Q: The target is ANL44 from Synechococcus elongatus: MAVSSTFRYALIALIEVAKIRETGGVLQIEEIASQQHLPTKYLGQILTLLRKQGFLISQRGRHGGYRLAREPWQIRLIDIYYSLEEAQQAGASLPSHATSSAMVVDQLLHQIEAAWREPLEHYTLQDLRDQAEGLSDRSRMFYI

The starting minibinder is: MPSEEEVDEFARRVYFRRAGRLAERYIKEGRDPEEVEAFREYAERHYPIFLEFMRQVNREEKRRRERRQ

Modelled complex:
């Protein structure tokens, strides 16, 4: 239910990669780490996971880095969420639900989880990129 | 402070200007015309969702400024 720091930083990294997709460029890990004040090792783990899940393509060489494997408007946030949740949930076991108390609690938690995931089903990476650009726009005071 | 109507009008101009630039880029890249049209349809259908998201971001930014007083 709670948003993991891995998911938060994955979204931030994907926004930055999406920004330079329009120029055909690639984004190096050091650029993201510097801009977002993240440890490079931690960001590297996240980018590797995103590549394995099919969101990024790595390019090798001196001028290599990462680029998006799909268009930002084709990537729903829920797709990213489930890919990261599956990777982090490997080997986890769920408790038995043998009691009426557990069943009531599980039903409540299911309803809460469904409600907070609903925006992830509607928003895309394009939305995040557009909002981030709008906040940095010199005319953004019109949004307040 | 701009009115809600002024904010919405500005948001619409910015959103569709950016969508247009992206579509033009796709055309210059030689993308399939059907793919470009799918993006244009997405952009039209998606604007209300973008607008609601922008409003939520703006409300959170305002709350952060008020907490700094």
């Amino acid at each position: 239910m709670a948003v993991s720091s891995t998911f938060r930083y994955a979204l931030i990294a994907l926004i930055e990669v999406a920004k330079i997709r329009e120029t055909g460029g690639v984004l190096q890990i050091e650029e993201i780490a510097s801009q977002q004040h993240l440890p490079t090792k931690y960001l590297g783990q996240i980018l590797t996971l995103l590549r394995k899940q099919g969101f990024l393509i790595s390019q090798r060489g001196r001028h290599g880095g990462y680029r998006l494997a799909r268009e930002p408007w084709q990537i729903r946030l829920i797709d990213i969420y489930y890919s990261l949740e599956e990777a982090q949930q490997a080997g986890a076991s769920l408790p038995s639900h043998a009691t009426s108390s557990a069943m009531v609690v599980d039903q409540l938690l299911h309803q809460i989880e469904a409600a907070w995931r609903e925006p992830l089903e509607h928003y895309t990476l394009q939305d995040l990129r557009d909002q981030a650009e709008g906040l940095s726009d010199r005319s953004r005071m019109f949004y307040i | 402070m701009p009115s809600e109507e002024e904010v919405d009008e500005f948001a619409r101009r910015v959103y569709f200007r950016r969508a247009g630039r992206l579509a033009e880029r796709y055309i210059k890249e030689g993308r399939d015309p059907e793919e470009v049209e799918a993006f244009r349809e997405y952009a039209e259908r998606h604007y209300p969702i973008f607008l609601e998201f922008m409003r939520q971001v703006n409300r959170e930014e305002k709350r952060r400024r008020e907490r700094r007083q």

How does it sit?

A: It lays two helices against the target. On the first, F10 rests on target F142, R18 forms salt bridges with target E22, D130 and E133, and Y26 hydrogen-bonds to target E71 and W73. The second runs from target W73 along the helix bearing D127, Q131 and L135. All structures here, and all verdicts on binding, are computed rather than measured.

Q: Take V7L, R18K, R21G and A38E. Binder R18 has those salt bridges, V7 grazes target F142, A38 grazes target W73, and binder R21 has no steady contact. Is the predicted binder stronger or weaker?

A: Much weaker, with no reliable pose. Lysine may not bridge several carboxylates as arginine does, and glycine may loosen the helix, but neither effect is isolated.

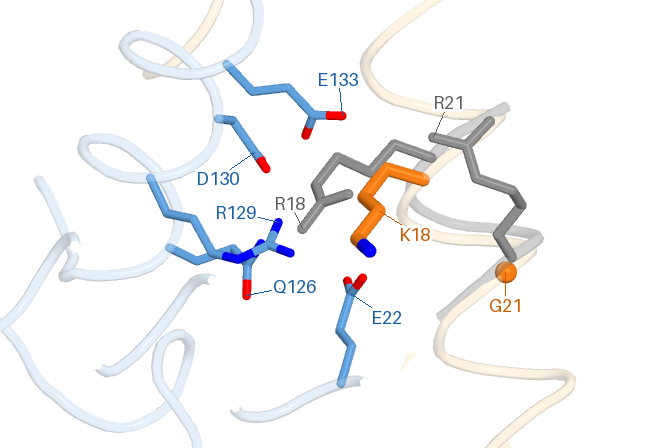
R18K and R21G overlaid on the earlier pose near target E22, D130 and E133, with old side chains gray, new ones orange and target residues blue. These views use one predicted model apiece and draw its polar contacts as dashes; the description keeps to bonds found in a majority of the models.

Q: Next, A38E with E61Y. Binder A38 grazes target W73, and E61 has no steady partner. Is this predicted to at least match the best design so far?

A: No, it falls far short and cannot be placed confidently. Both designs so far contain A38E, so a carboxylate beside the target's tryptophan is a suspect.

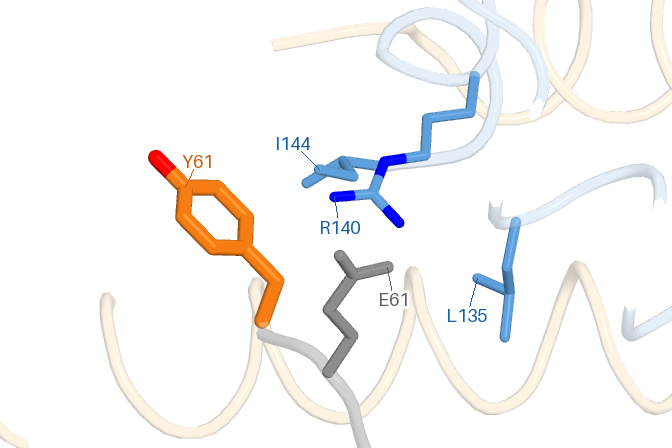
E61Y overlaid on the earlier pose near target L135, R140 and I144.

Q: Consider R31Q, F39Y, Y42N and R65N. Binder R31 pairs with target E71, F39 and Y42 lean on target W73, Y42 also hydrogen-bonds to target T124, and R65 is free. Positive, negative or null for predicted affinity?

A: Strongly negative, most likely, and no dependable pose emerges. Losing both a salt bridge and an aromatic ring could explain it.

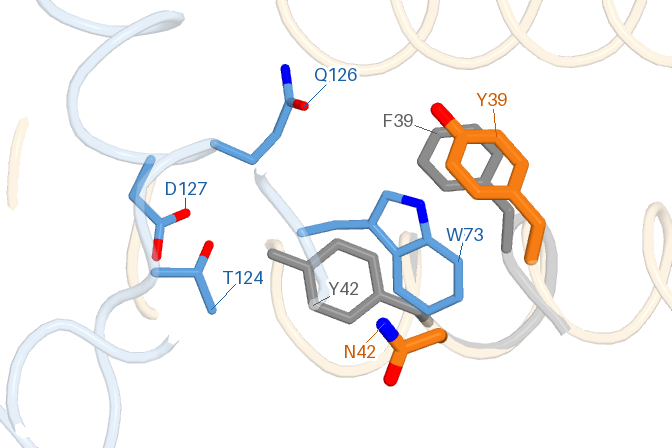
Y42N and F39Y overlaid on the earlier pose near target W73, T124 and D127.

Q: What about H46K and F50Y? Binder H46 hydrogen-bonds to target D127, and F50 lies against target D130 and Q131. Stronger or weaker in the predictions?

A: Much stronger, so both carry forward into the best design so far. K46 forms a salt bridge with target D127 and a hydrogen bond to the target's H122 backbone, while Y50 extends to target G134. The pose shifts, bringing binder F10 onto target D137 and R138, and Y15 onto target D130. A full positive charge plausibly suits the aspartate better than histidine does, though the substitutions share the credit.

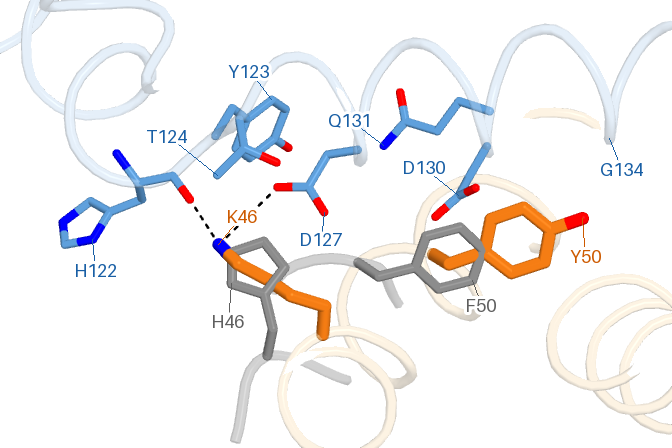
H46K and F50Y with target H122, D127, D130, Q131 and G134.

Q: Now R25Y and F53I. Binder R25 packs against target E22 and hydrogen-bonds to its backbone, while F53 covers target Q131 and L135. Is this expected to keep up with the best design so far?

A: No, it falls short. Y25 lies against target R21 and E22 without the hydrogen bond, and I53 reaches only target Q131. Isoleucine may be too short to cover the neighbouring leucine.

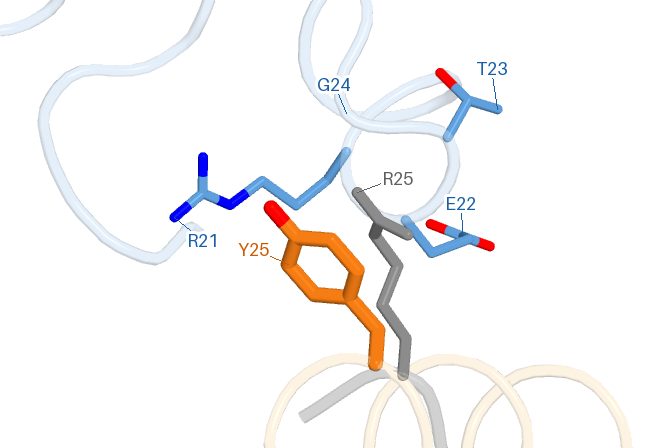
R25Y beside target R21, E22 and T23.

Q: Rate R13Y with Y50N for predicted affinity. Binder R13 only brushes target M141, while Y50 spans target D130, Q131 and G134.

A: Probably a large negative, with no trustworthy pose. Asparagine lacks the broad face that tyrosine lays on the target helix, which seems the likelier cause.

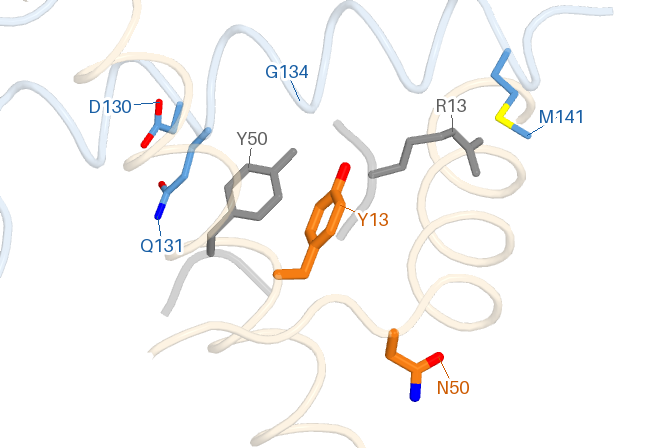
Y50N and R13Y overlaid on the earlier pose near target D130, Q131, G134 and M141.

Q: Suppose R25D, R31F, Y50T and N58L. Binder R25 holds target E22, R31 pairs with target E71, Y50 covers the target helix, and N58 hydrogen-bonds to target R138. Is modelled binding stronger or weaker?

A: Far weaker, and the placement is uncertain. Aspartate could repel the target's glutamate, the ring at 50 is gone, and the other replacements cannot make the old polar contacts. Any of these could contribute.

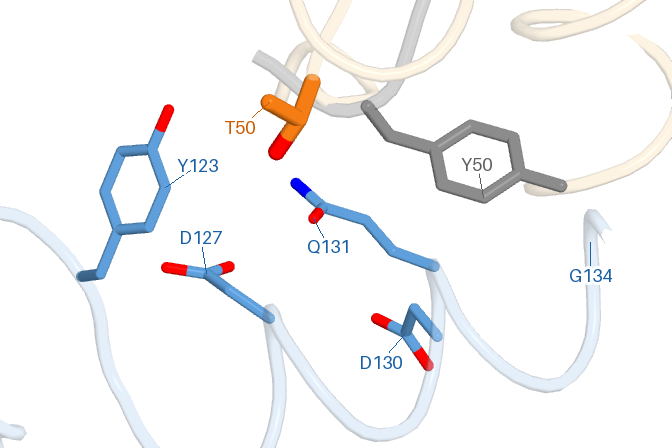
Y50T overlaid on the earlier pose near target D130, Q131 and G134.

Q: Take S3T, K46R, E52P and M54Y. Binder S3 and E52 have no steady contacts, K46 engages target H122 and D127, and M54 rests on target G134 and R138. Is the variant predicted to equal the best design so far?

A: No, it falls below it. R46 keeps the polar contacts but no longer packs against target D127. Y54 touches only target G134, and binder N58 loses its bond to target R138. Proline in mid-helix may also distort the binder, so arginine cannot be singled out.

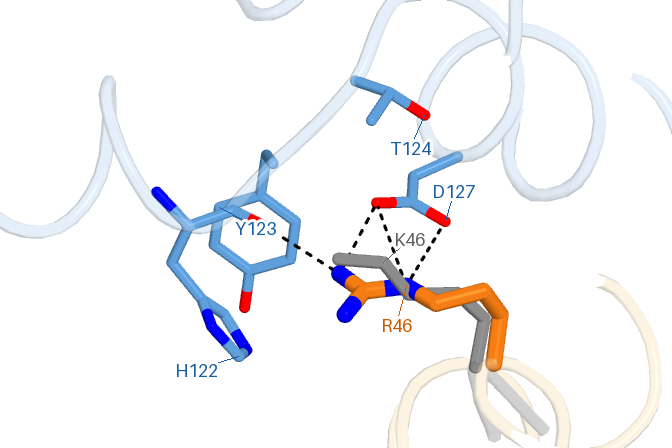
K46R with target H122 and D127.

Q: How do V14F, L22R, I27E and E44L rate for predicted affinity? Binder V14 touches target D137, L22 skims target E22 and Q126, and I27 and E44 have no steady partners.

A: Positive, most likely, and all four join the best design so far. F14 reaches target M141 as well as D137. Binder R22 forms a salt bridge with target E22, despite lying near target R21. E27 and L44 make no lasting contact, so the larger ring and new charge pair are the likeliest contributors.

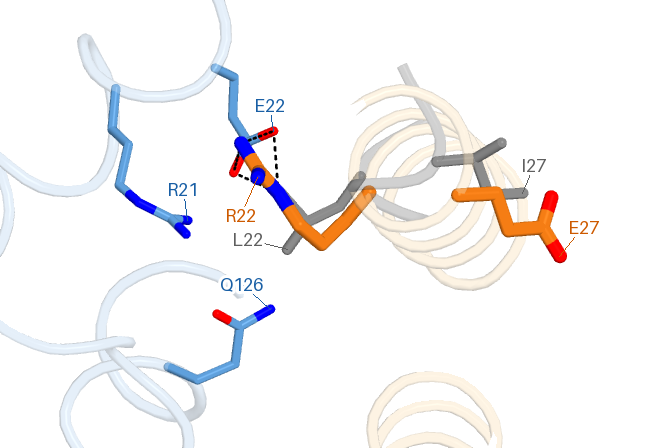
L22R and I27E with target R21, E22 and Q126.

Q: Next come R25Y, Y42F, K46V and F53W. Binder R25 pairs with target E22, Y42 hydrogen-bonds to target T124 and D127, K46 pairs with target D127, and F53 covers target Q131 and L135. Stronger or weaker, as computed?

A: Much weaker, without a convincing pose. Target D127 would lose its polar partners at 42 and 46 together, and tryptophan may crowd position 53.

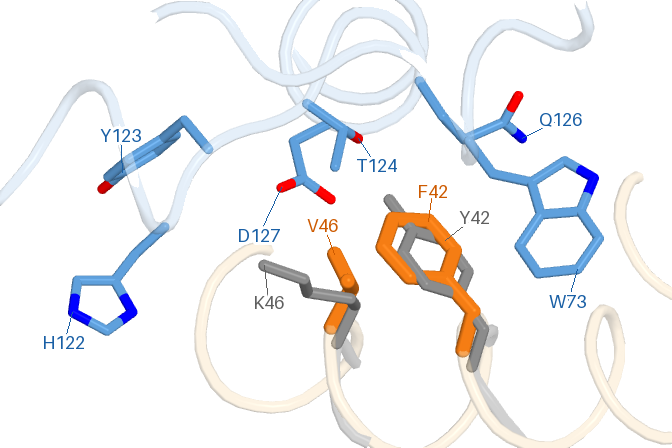
Y42F and K46V overlaid on the earlier pose near target W73, T124 and D127.

Q: Consider R31S and Y50W. Binder R31 pairs with target E71, and Y50 lies across target D130, Q131 and G134. Is this expected to be at least as good as the best design so far?

A: No, it misses by a wide margin. S31 has no steady contact, W50 leaves target G134, and binder Y15 comes off target D130. The lost salt bridge or a poor fit for the bulkier ring could be responsible.

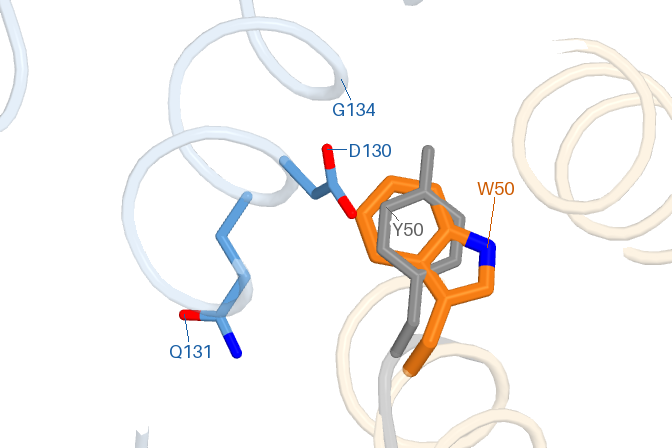
Y50W with target D130, Q131 and G134.

Q: Rate R25S with I49L for predicted affinity. Binder R25 has a salt bridge and a backbone hydrogen bond with target E22, and I49 sits on target Y123.

A: Null, most likely, so neither is kept. S25 loses its hold on the target, while L49 touches target D127 as well as Y123. Either leucine compensates or R25 matters less than its contacts suggest, perhaps because binder R22 also pairs with that glutamate.

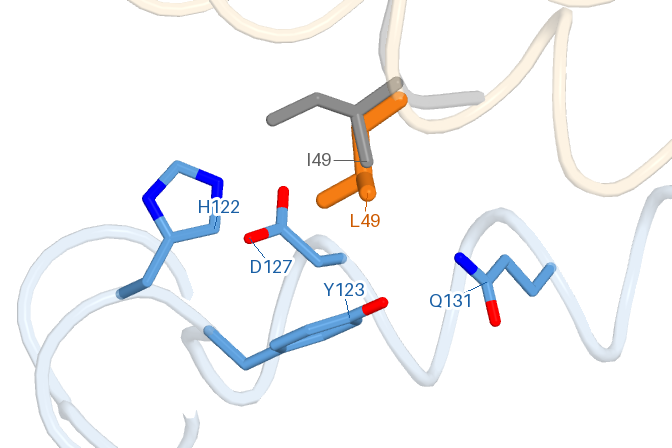
I49L with target Y123 and D127.

Q: What of F14N, Y15N, K46T and N58Y? Binder F14 rests on target D137 and M141, Y15 on target D130, K46 pairs with target D127, and N58 bonds to target R138. Is the prediction stronger or weaker?

A: Far weaker, with no secure pose. Removing aromatic packing from one helix and a salt bridge from the other probably costs too much at once.

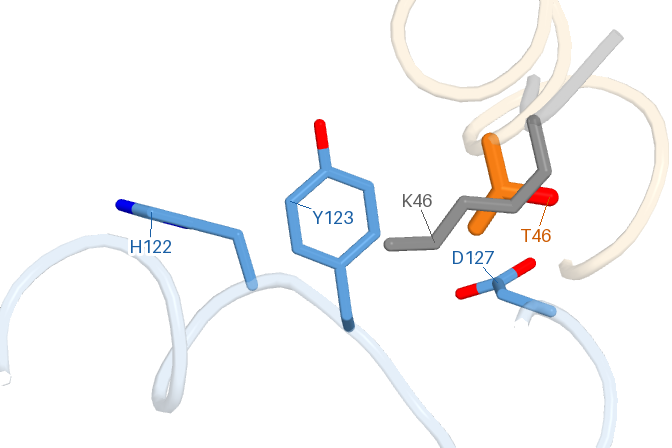
K46T with target H122, Y123 and D127.

Q: Now F10L and Y42F. Binder F10 contacts target D137, R138, M141 and F142. Y42 lies on target W73, T124 and Q126, hydrogen-bonding to target T124 and D127. Does predicted binding measure up to the best design so far?

A: Yes, it roughly matches it, though neither substitution carries forward. L10 retains target M141 and F142, and F42 keeps the packing without the hydrogen bonds. Nonpolar contact seems to be the main job at both positions.

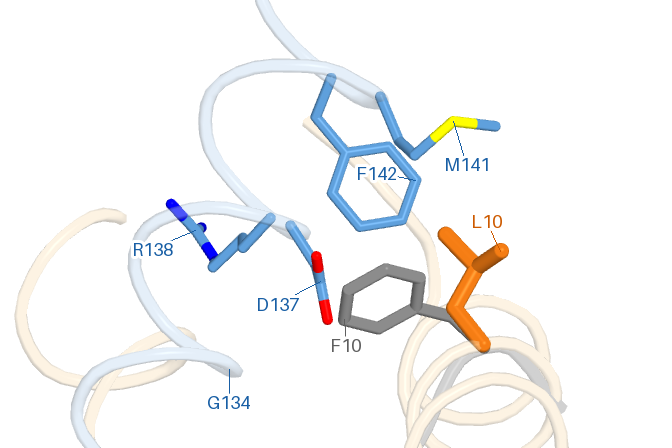
F10L with target D137, R138, M141 and F142.

Q: Are F39M and R65K together positive, negative or null for modelled affinity? Binder F39 leans on target W73, and R65 grazes target I144.

A: Probably null, and the best design so far stands. M39 still packs against target W73, K65 brushes target Y143, and binder R22 trades target E22 for D130. A flexible nonpolar side chain apparently covers the tryptophan well enough.

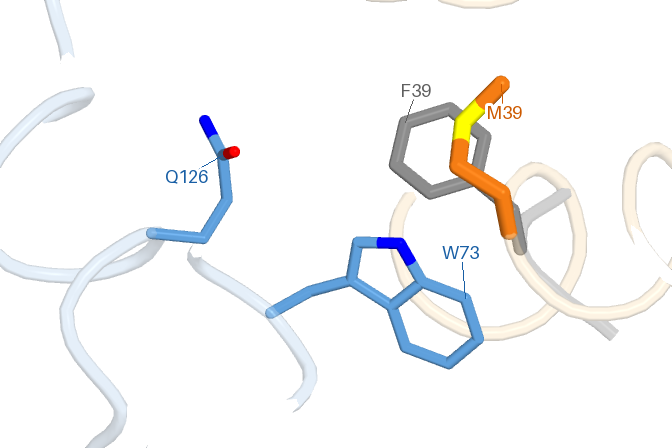
F39M with target W73 and Q126.

Q: Take Y15L and R25N. Binder Y15 rests on target D130, and R25 holds target E22. Would the predicted binder be stronger or weaker?

A: Much weaker. L15 still touches target D130, but N25 only skims target E22. Binder R18 loses its bond to the target's D130 backbone, and Y50 leaves target G134. Since serine was tolerated at 25, losing the ring at 15 is the stronger suspect, though the contacts do not fully explain so large a drop.

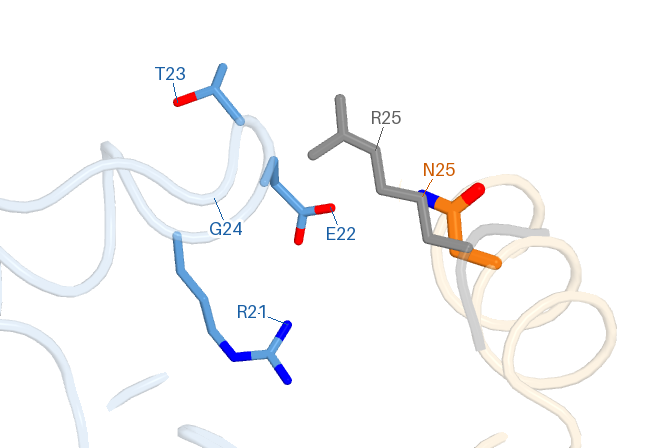
R25N beside target R21, E22 and T23.

Q: Suppose F10I, R22P, R25Q and F53N. Binder F10 covers the patch around target M141, R22 and R25 pair with target E22, and F53 covers target Q131 and L135. Is this expected to reach the level of the best design so far?

A: No, it falls far short and has no reliable placement. Proline may break the first helix, target E22 loses both arginine partners, and asparagine is a poor cover for leucine.

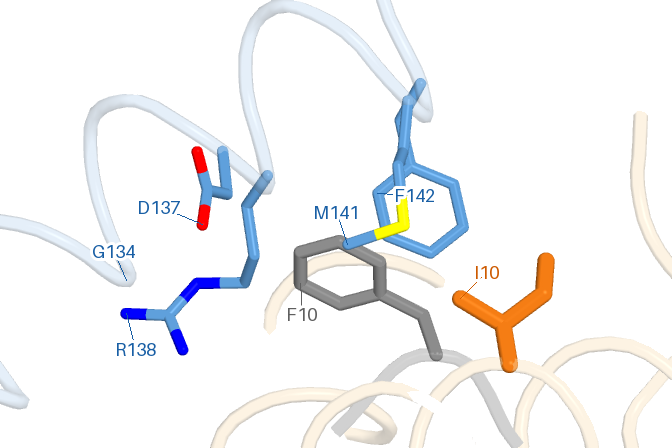
F10I overlaid on the earlier pose near target R138, M141 and F142.

Q: Rate R18S, A38R, I49L and N58D for predicted affinity. Binder R18 forms salt bridges with target D130 and D137, A38 rests on target W73, I49 on target Y123, and N58 bonds to target R138.

A: Negative, most likely. S18 has no steady contact, and R38 only grazes target W73. L49 adds target D127 and D58 forms a salt bridge with target R138, but these apparently cannot offset the losses, of which the arginine among the target's acids looks the largest.

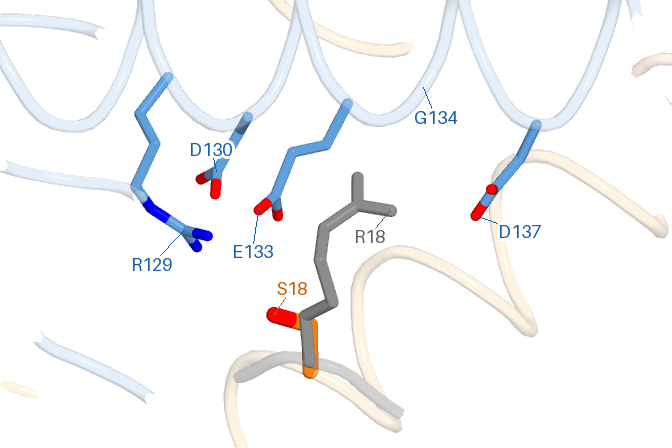
R18S with target D130, E133 and D137.

Q: Which design is best overall?

A: The one carrying V14F, L22R, I27E, E44L, H46K and F50Y. It is predicted to bind far better than the start, with a confidently modelled interface.

Its sequence is: MPSEEEVDEFARRFYFRRAGRRAERYEKEGRDPEEVEAFREYALRKYPIYLEFMRQVNREEKRRRERRQ

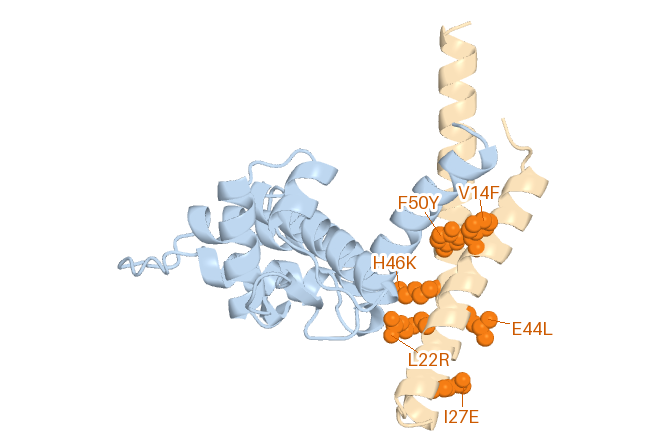
The whole final complex, with the target pale blue, the binder pale orange and side chains that differ from the start as orange spheres.

Q: What does this target want from a binder?

A: The predictions favor positive side chains facing its acids: binder R18 at target D130 and D137, K46 at target D127, R22 at target E22, and R31 at target E71. They also favor aromatic rings along the target helix from D130 to M141, supplied by binder F14, Y15, Y50 and F53. Most of this is inferred from grouped substitutions.

Around target W73, nonpolar packing appears to be enough, with a small alanine at binder 38, phenylalanine or methionine at 39, and tyrosine or phenylalanine at 42. Leucine seems acceptable at binder 10 and 49, and R25 may be dispensable.

The predictions disfavor designs that put a charge at binder 38, place proline within a helix, strip the positive charge from 18, 31 or 46, or replace the rings at 15, 50 and 53 with smaller side chains. Designs with tryptophan at 50 or 53 also fare poorly, so fit probably matters more than bulk.